Mutational analysis of a minibinder against an MmcQ/YjbR family protein

The target was an MmcQ/YjbR family DNA-binding protein from Bacteroidota.

Target sequence: MEEQYFNEIRKRFCSNATEIEEGKMMSFEAIKYKRKVFAFFTGNKKMVFKLGKEFNPDTQDFDINVFNPYVKRAPFNGWFEVPYSAKEYWPTLTEKSLSLLKSEM

Starting 72-residue minibinder: MLSKKEQEELRKKFRSLFLADLRDHYRDEDVSEEELEAMATDFIDSLVSRLGEPDEDDYRDALYEFFLRYFA

Predicted structure:
Amino acid sequence: MEEQYFNEIRKRFCSNATEIEEGKMMSFEAIKYKRKVFAFFTGNKKMVFKLGKEFNPDTQDFDINVFNPYVKRAPFNGWFEVPYSAKEYWPTLTEKSLSLLKSEM
Amino acid sequence: MLSKKEQEELRKKFRSLFLADLRDHYRDEDVSEEELEAMATDFIDSLVSRLGEPDEDDYRDALYEFFLRYFA
């Protein structure tokens, strides 16, 4: 189940560092580092990751697309969504987004 | 076009959602509930003033923009 696997990933990351904690992104379950959200689980059963403006999803060999939550606006750059069909990449992308957030702080 | 009742229902819905985000973000901070309520009211009132009659998509987009800009 998609949400169950997200919860396993979140629990693993939270257990490895006190600065990593569960949180919310609006109504969605999320993972935070020092109060900033870097990954979350959407109602479309996908994970969303902060990977940065220079990340190119088109060069990846798995299903990953720009995350665009907006209806009336162009996307907020630097966030990407990955479906459960590519769940083998979820843990690695969680680590990558955490590393990015740490480098920006 | 939304009725006045529908407009007020949307305003209440999204103020509540935004307030929940504020509570989660500031949960370990020395910020009173009164301050969080004021921040939520100010954000929503400013949005309504700027747009006049924001629809559900306007509210949702504004909350996403705020969250991604300041809490992520």

All structures, and every gain, loss or lack of change described here, were computed rather than measured.

The first design, E29Y+F67Y, was predicted to bind worse than the starting sequence. Binder E29 had formed a salt bridge with target R35, which the neutral tyrosine only grazed. Binder Y67 made a hydrogen bond to the backbone of target K24, but binder D21 and D24 lost theirs to the backbone of target M26 and K24. Either mutation could have been responsible.

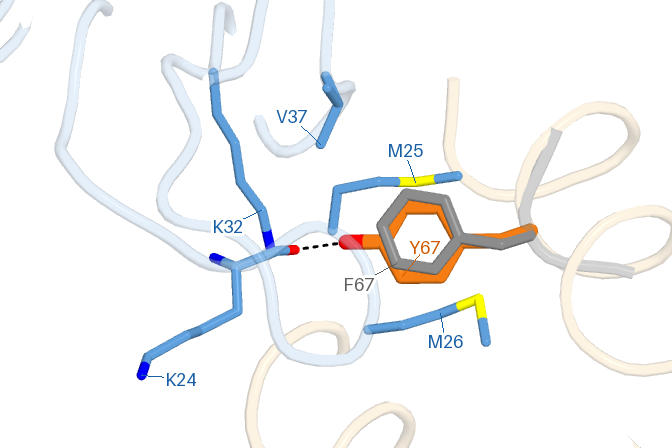
F67Y with target K24, M25, M26, K32 and V37, showing the old side chain in gray, the new one in orange and target residues in blue. Throughout, dashed lines are the polar contacts of just the one model drawn; the text goes by what most predictions agree on, which may be fewer bonds.

F71Y reduced predicted binding relative to the starting sequence. This binder loop residue bonded to target V37 backbone to backbone, and the added hydroxyl found no partner on the target. Elsewhere, binder Y64 gained contact with target F28 and binder F67 left target K24. These changes did not clearly explain the result.

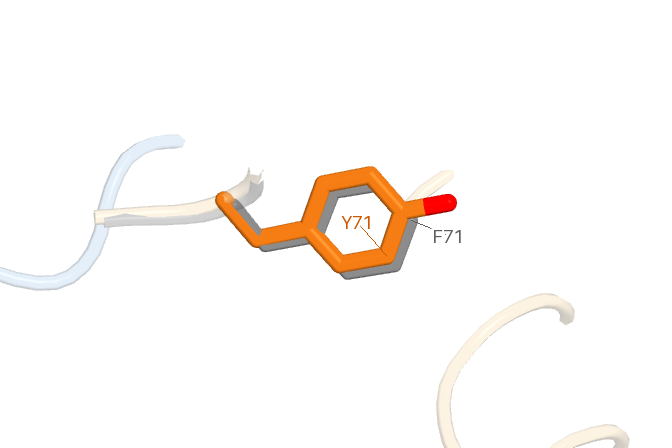
F71Y, with no target residue near enough to be drawn.

Y64W improved predicted binding and became the running best. In helix 3 of the binder, Y64 had rested against target M25, M26, P69 and Y70. Tryptophan kept those partners and also reached target F28 and F40. The larger indole probably filled this nonpolar, aromatic site more completely, outweighing the contacts lost by binder D21 and F67.

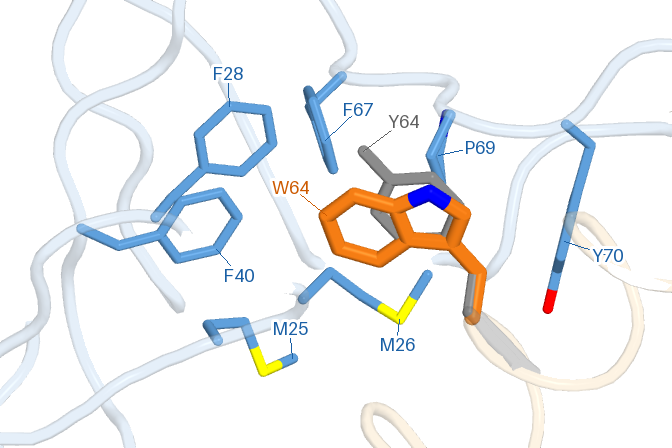
Y64W among target M25, M26, F28, F40, F67, P69 and Y70.

Adding A62F+R69E to the running best was computed to be unfavorable. Both positions lay in helix 3. Binder F62 remained as marginal to target R73 as the alanine had been, while E69 largely gave up the contact between binder R69 and target F76. Glutamate may suit an aromatic neighbor less well than arginine, although neither mutation was tested alone.

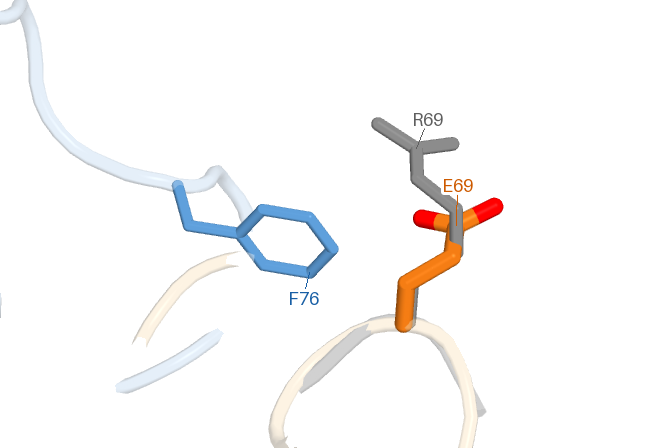
R69E beside target F76.

With L68V+A72V, predicted binding was greatly reduced. Binder L68 in helix 3 had contacted target M25, F76 and W79, whereas the shorter valine reached only F76. At the binder's C terminus, V72 kept target W79 and exchanged V37 for M25 and K50, while binder Y70 lost a backbone hydrogen bond to target K36. The β-branched side chains may have fitted poorly at the end of the helix.

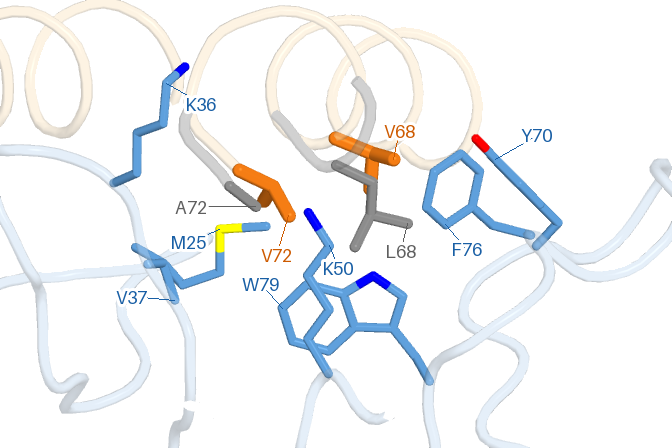
L68V+A72V with target M25, K36, V37, K50, Y70, F76 and W79.

L68E left predicted binding essentially unchanged and was not retained. The glutamate lost the leucine's contacts with target M25 and W79, but stayed against target F76 and formed a hydrogen bond with target Y70. That bond, together with new contacts from binder L17, D24 and E29, may have offset the lost nonpolar packing.

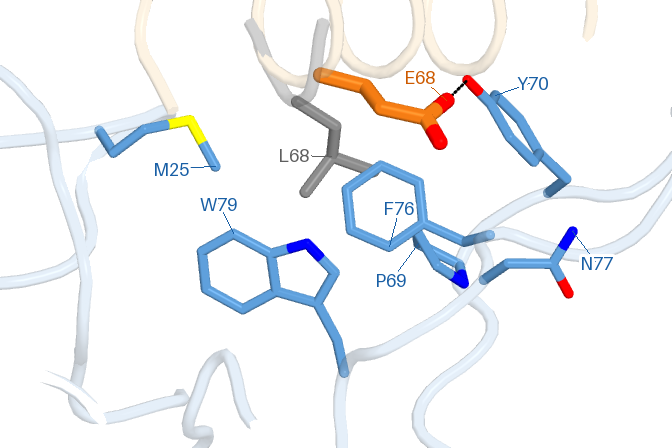
L68E with target M25, P69, Y70, F76, N77 and W79.

D24F+E65L was computed to be neutral, and the running best stood. Binder D24 in helix 1 and E65 in helix 3 had formed salt bridges with target K32 and R73, respectively. In their place, F24 lay against target G23 and K24, and L65 against target Y70, R73 and F76. Added packing apparently balanced the lost polar interactions, though opposing effects of the two mutations were also possible.

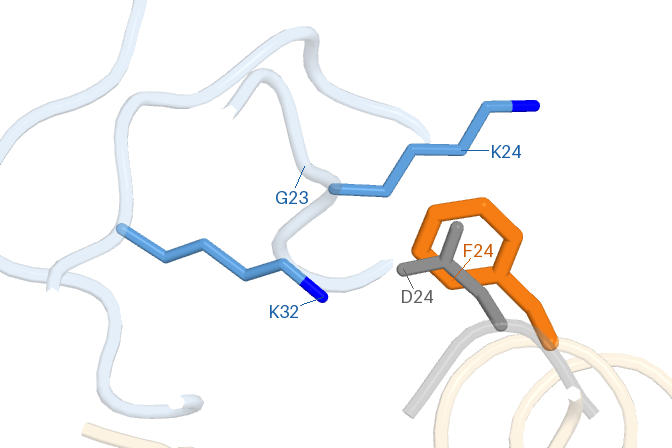
D24F near target G23, K24 and K32.

The D24W+F71E design was predicted to bind worse. Binder W24 touched target K24 but lacked the aspartate's hydrogen bond to that residue's backbone and its salt bridge with target K32. Binder E71 paired with K32 instead, contacted target M25 and V37, and preserved the backbone bond to V37. These gains did not yield a net benefit, and the cost could not be assigned to either mutation.

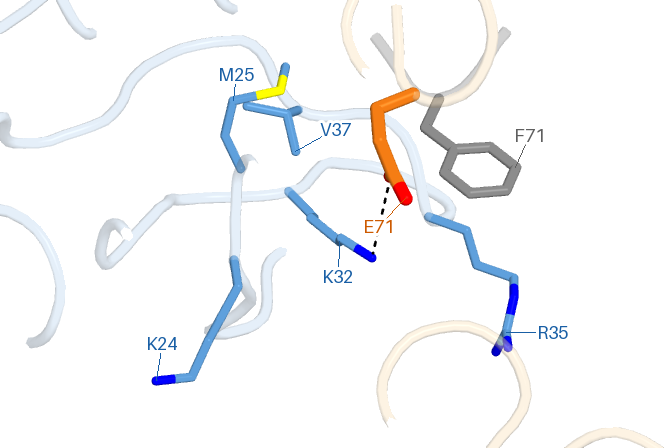
F71E with target K24, M25, K32, R35 and V37.

L68F was computed to be favorable and joined Y64W in the running best. The phenylalanine kept target F76 and W79, lost target M25, and extended to target F67, P69 and Y70. A broad, flat ring plausibly suited this aromatic cluster. Farther away, binder H25 gained a hydrogen bond to the backbone of target R35.

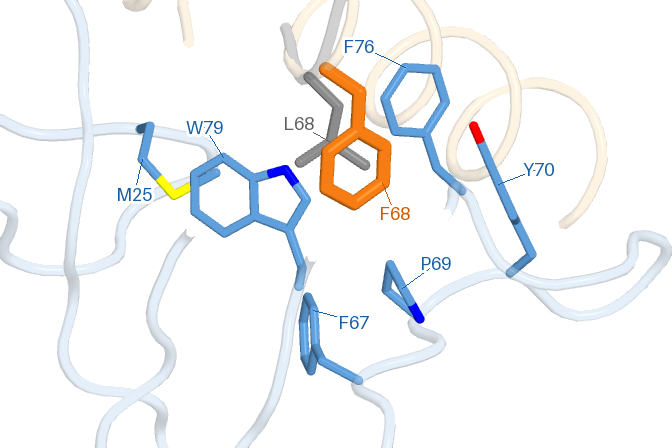
L68F among target M25, F67, P69, Y70, F76 and W79.

D24L+D61F sharply reduced predicted binding. Binder D61 in helix 3 had hydrogen-bonded to the backbone of target V71 and K72; phenylalanine could not, though it stayed against target Y70 and R73. Binder L24 likewise lost the aspartate's polar links to target K24, K32 and R35, and the binder shifted on the target. Because D24 had been replaced without net cost in D24F+E65L, the loss of D61 was the likelier cause, but it was not isolated.

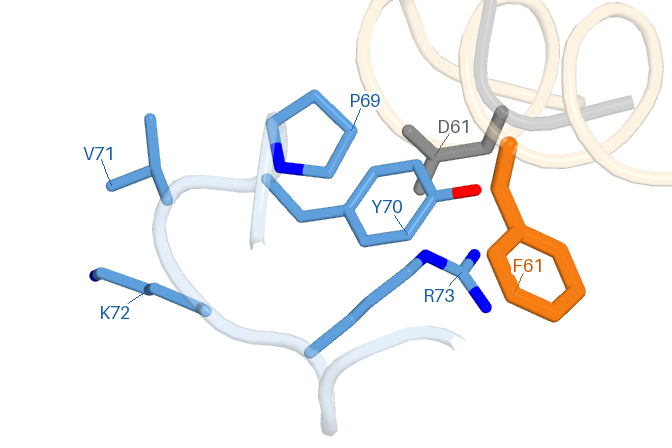
D61F alongside target P69, Y70, V71, K72 and R73.

For D55W+R60T, the computed effect was unfavorable. Binder D55, in the loop before helix 3, had formed a salt bridge with target K72, while binder R60 had only brushed target M26. Neither replacement engaged the target consistently, and binder D58 also lost its packing against K72. An acidic partner for this lysine may have mattered more than added bulk.

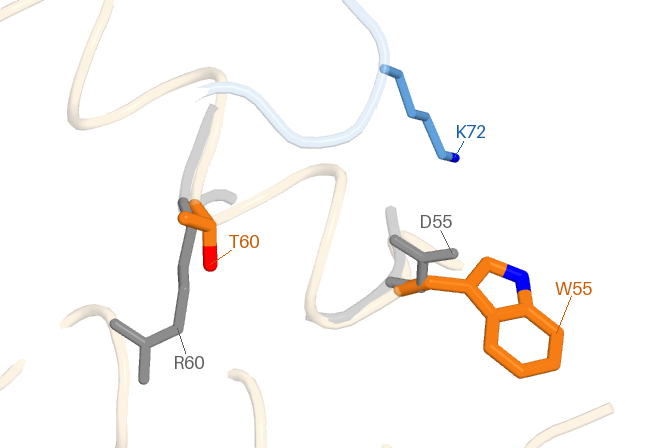
D55W+R60T with target K72.

Predicted binding was about the same with E65A, which was not carried forward. Alanine retained contact with target Y70 but lost the packing and salt bridge with target R73, whose backbone gained a hydrogen bond with binder D61. The salt bridge from binder E65 therefore appeared dispensable.

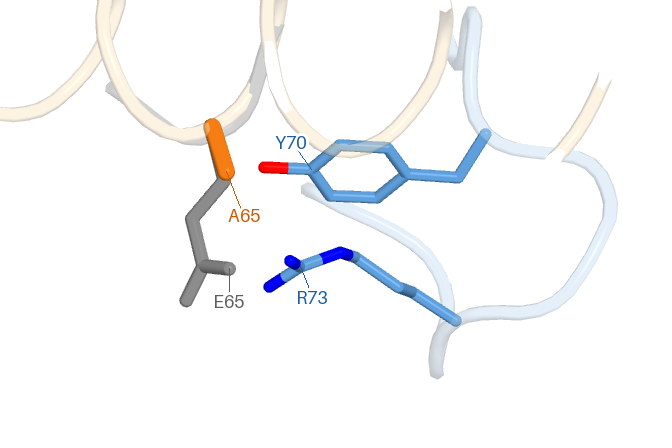
E65A beside target Y70 and R73.

E65Q+F68R was predicted to bind worse than the running best. Binder Q65 lost the salt bridge with target R73. Of the cluster that binder F68 had occupied, arginine kept only target F76, and it brought a positive charge close to target K53. Since E65A had been neutral, lost packing and repulsion at position 68 seemed the more likely explanation.

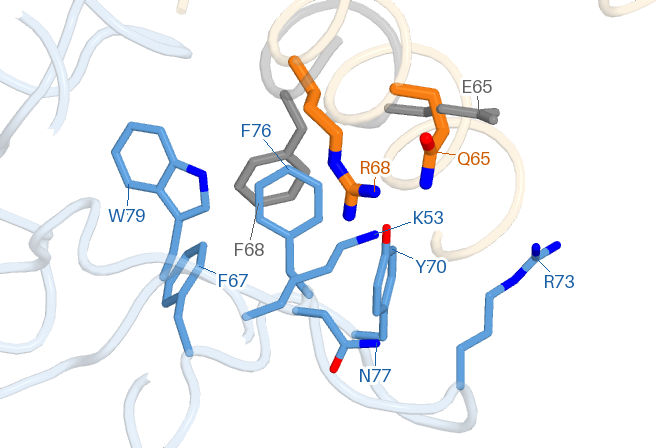
E65Q+F68R with target K53, F67, Y70, R73, F76, N77 and W79.

Predicted binding was improved by H25Y+E29D, and both mutations entered the running best. At the end of binder helix 1, Y25 stayed against target R35, without the histidine's hydrogen bond to its backbone. In the following loop, binder E29 had by then only skimmed R35, whereas the shorter D29 formed a salt bridge with it. An aromatic ring and a carboxylate may together have held the arginine better; their separate contributions were unresolved.

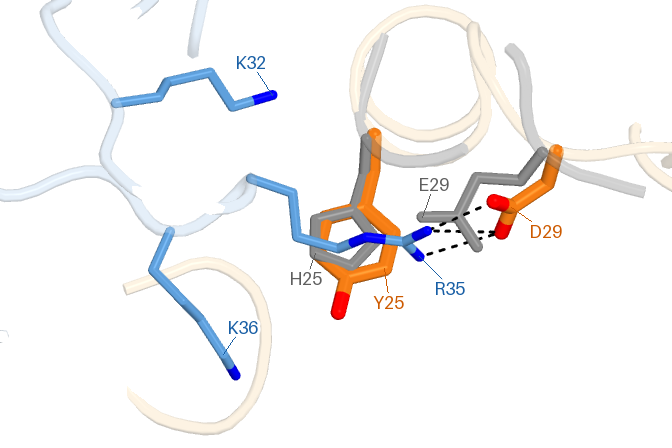
H25Y+E29D near target K32, R35 and K36.

Y25W+A72D was computed to be strongly unfavorable. Unlike the tyrosine against target R35, binder W25 found no lasting partner. Binder A72 had contacted target W79, but D72 made only glancing contact with target K50 and F76. The backbone hydrogen bonds from binder Y70 and F71 to target K36 and V37 also disappeared, suggesting that the binder's C terminus had been unseated from the target strand.

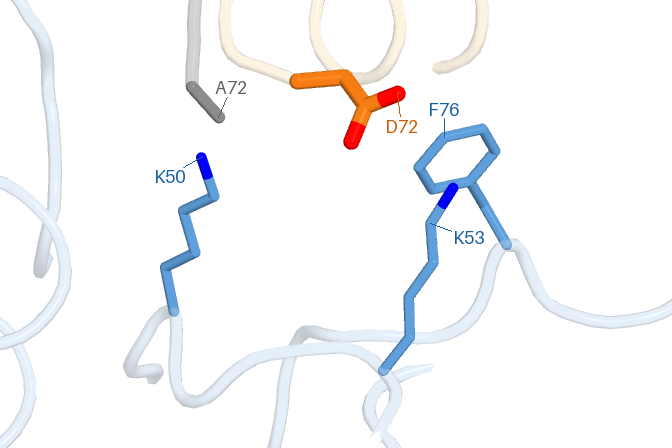
A72D with target K50, K53 and F76, the old binder superimposed on the new pose.

W64Y+F68D reduced predicted binding. Binder Y64 no longer reached target F28, F40 or Y70, although it picked up M25 and F76. Binder D68 kept target F76 and hydrogen-bonded to target W79, but lost target F67, P69 and Y70. Together, the smaller and more polar side chains probably covered the aromatic surface less well.

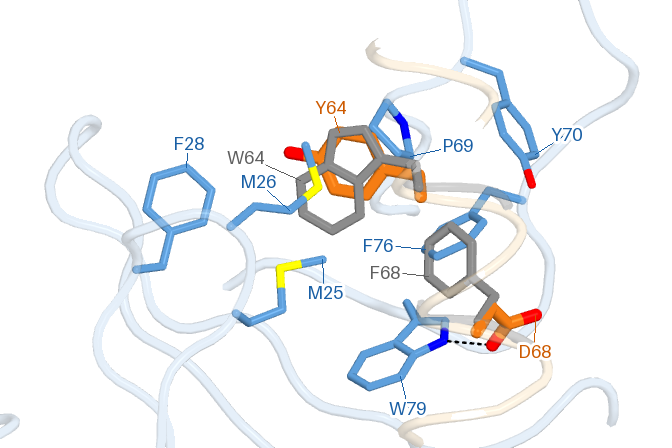
W64Y+F68D with target M25, M26, F28, P69, Y70, F76 and W79.

The design carrying W64Y alone was also predicted to bind worse. Tyrosine contacted target M25, M26, F67, P69 and Y70, but lost target F28 and F40. This mirrored the earlier Y64W result and supported the inference that tryptophan's advantage lay in reaching those rings.

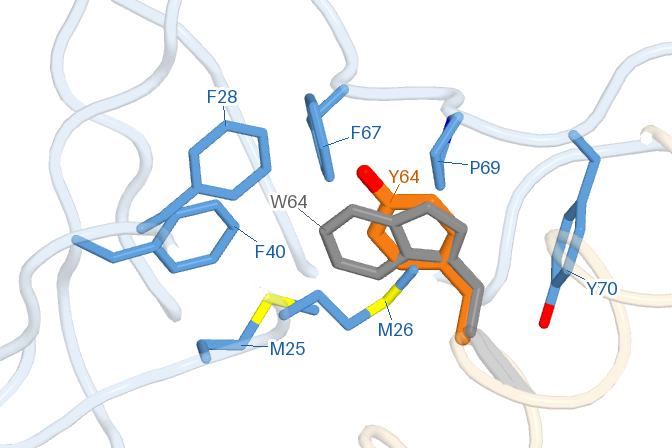
W64Y among target M25, M26, F28, F40, F67, P69 and Y70.

D21R+F68L improved predicted binding and became the running best. In helix 1, binder R21 preserved the hydrogen bond to the backbone of target M26 and lay against target K24 instead of M25. Binder L68 kept only target F76 and W79. Elsewhere, binder Y25 gained a backbone hydrogen bond to target R35, and a like-charge approach between binder D28 and target E21 disappeared. Because phenylalanine had earlier been favored over leucine, D21R may have supplied the gain, but it was never tested alone.

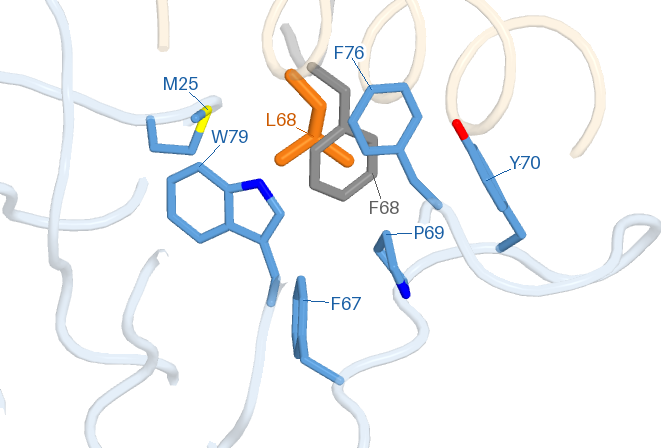
F68L with target M25, F67, P69, Y70, F76 and W79.

The best design overall thus carried D21R+H25Y+E29D+Y64W, with position 68 back at leucine. It was predicted to bind far better than the starting sequence, and its interface was modelled with confidence.

Final sequence: MLSKKEQEELRKKFRSLFLARLRDYYRDDDVSEEELEAMATDFIDSLVSRLGEPDEDDYRDALWEFFLRYFA

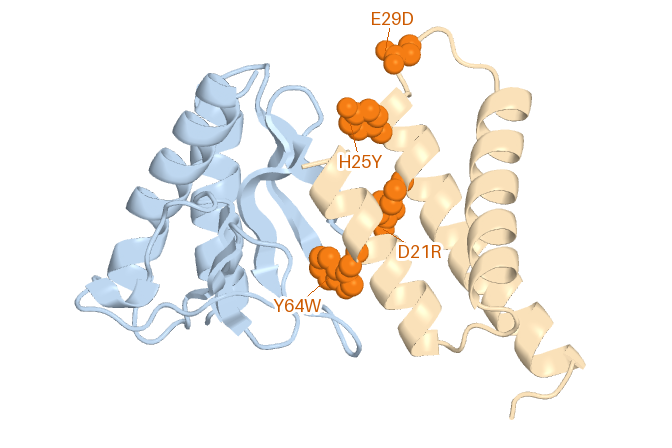
The final complex, with the target in pale blue, the binder in pale orange and the side chains of D21R+H25Y+E29D+Y64W as orange spheres.

Taken together, the predictions favored a binder that covered the target's methionine and aromatic surface with helix 3. The clearest preference was for tryptophan at binder position 64, reaching target F28 and F40. Binder position 68 suited leucine or phenylalanine against target F76 and W79; glutamate was tolerated, while valine, arginine and aspartate appeared only in unfavorable double mutants.

Around this core, the favored designs kept binder D61 bonded to the backbone of target V71 and K72, and acidic residues at binder positions 55 and 58 beside target K72. The best also placed binder Y25 and D29 against target R35, and binder R21 along target K24. Binder position 65 did not need its charge. The predictions argued against tyrosine at binder positions 64 and 71 and, on the evidence of paired mutations only, against replacing binder D55 or D61 with bulky aromatics. They likewise favored a small residue at binder position 72, since both designs that enlarged it lost backbone bonding to the target's K36–V37 strand and were predicted to bind far worse.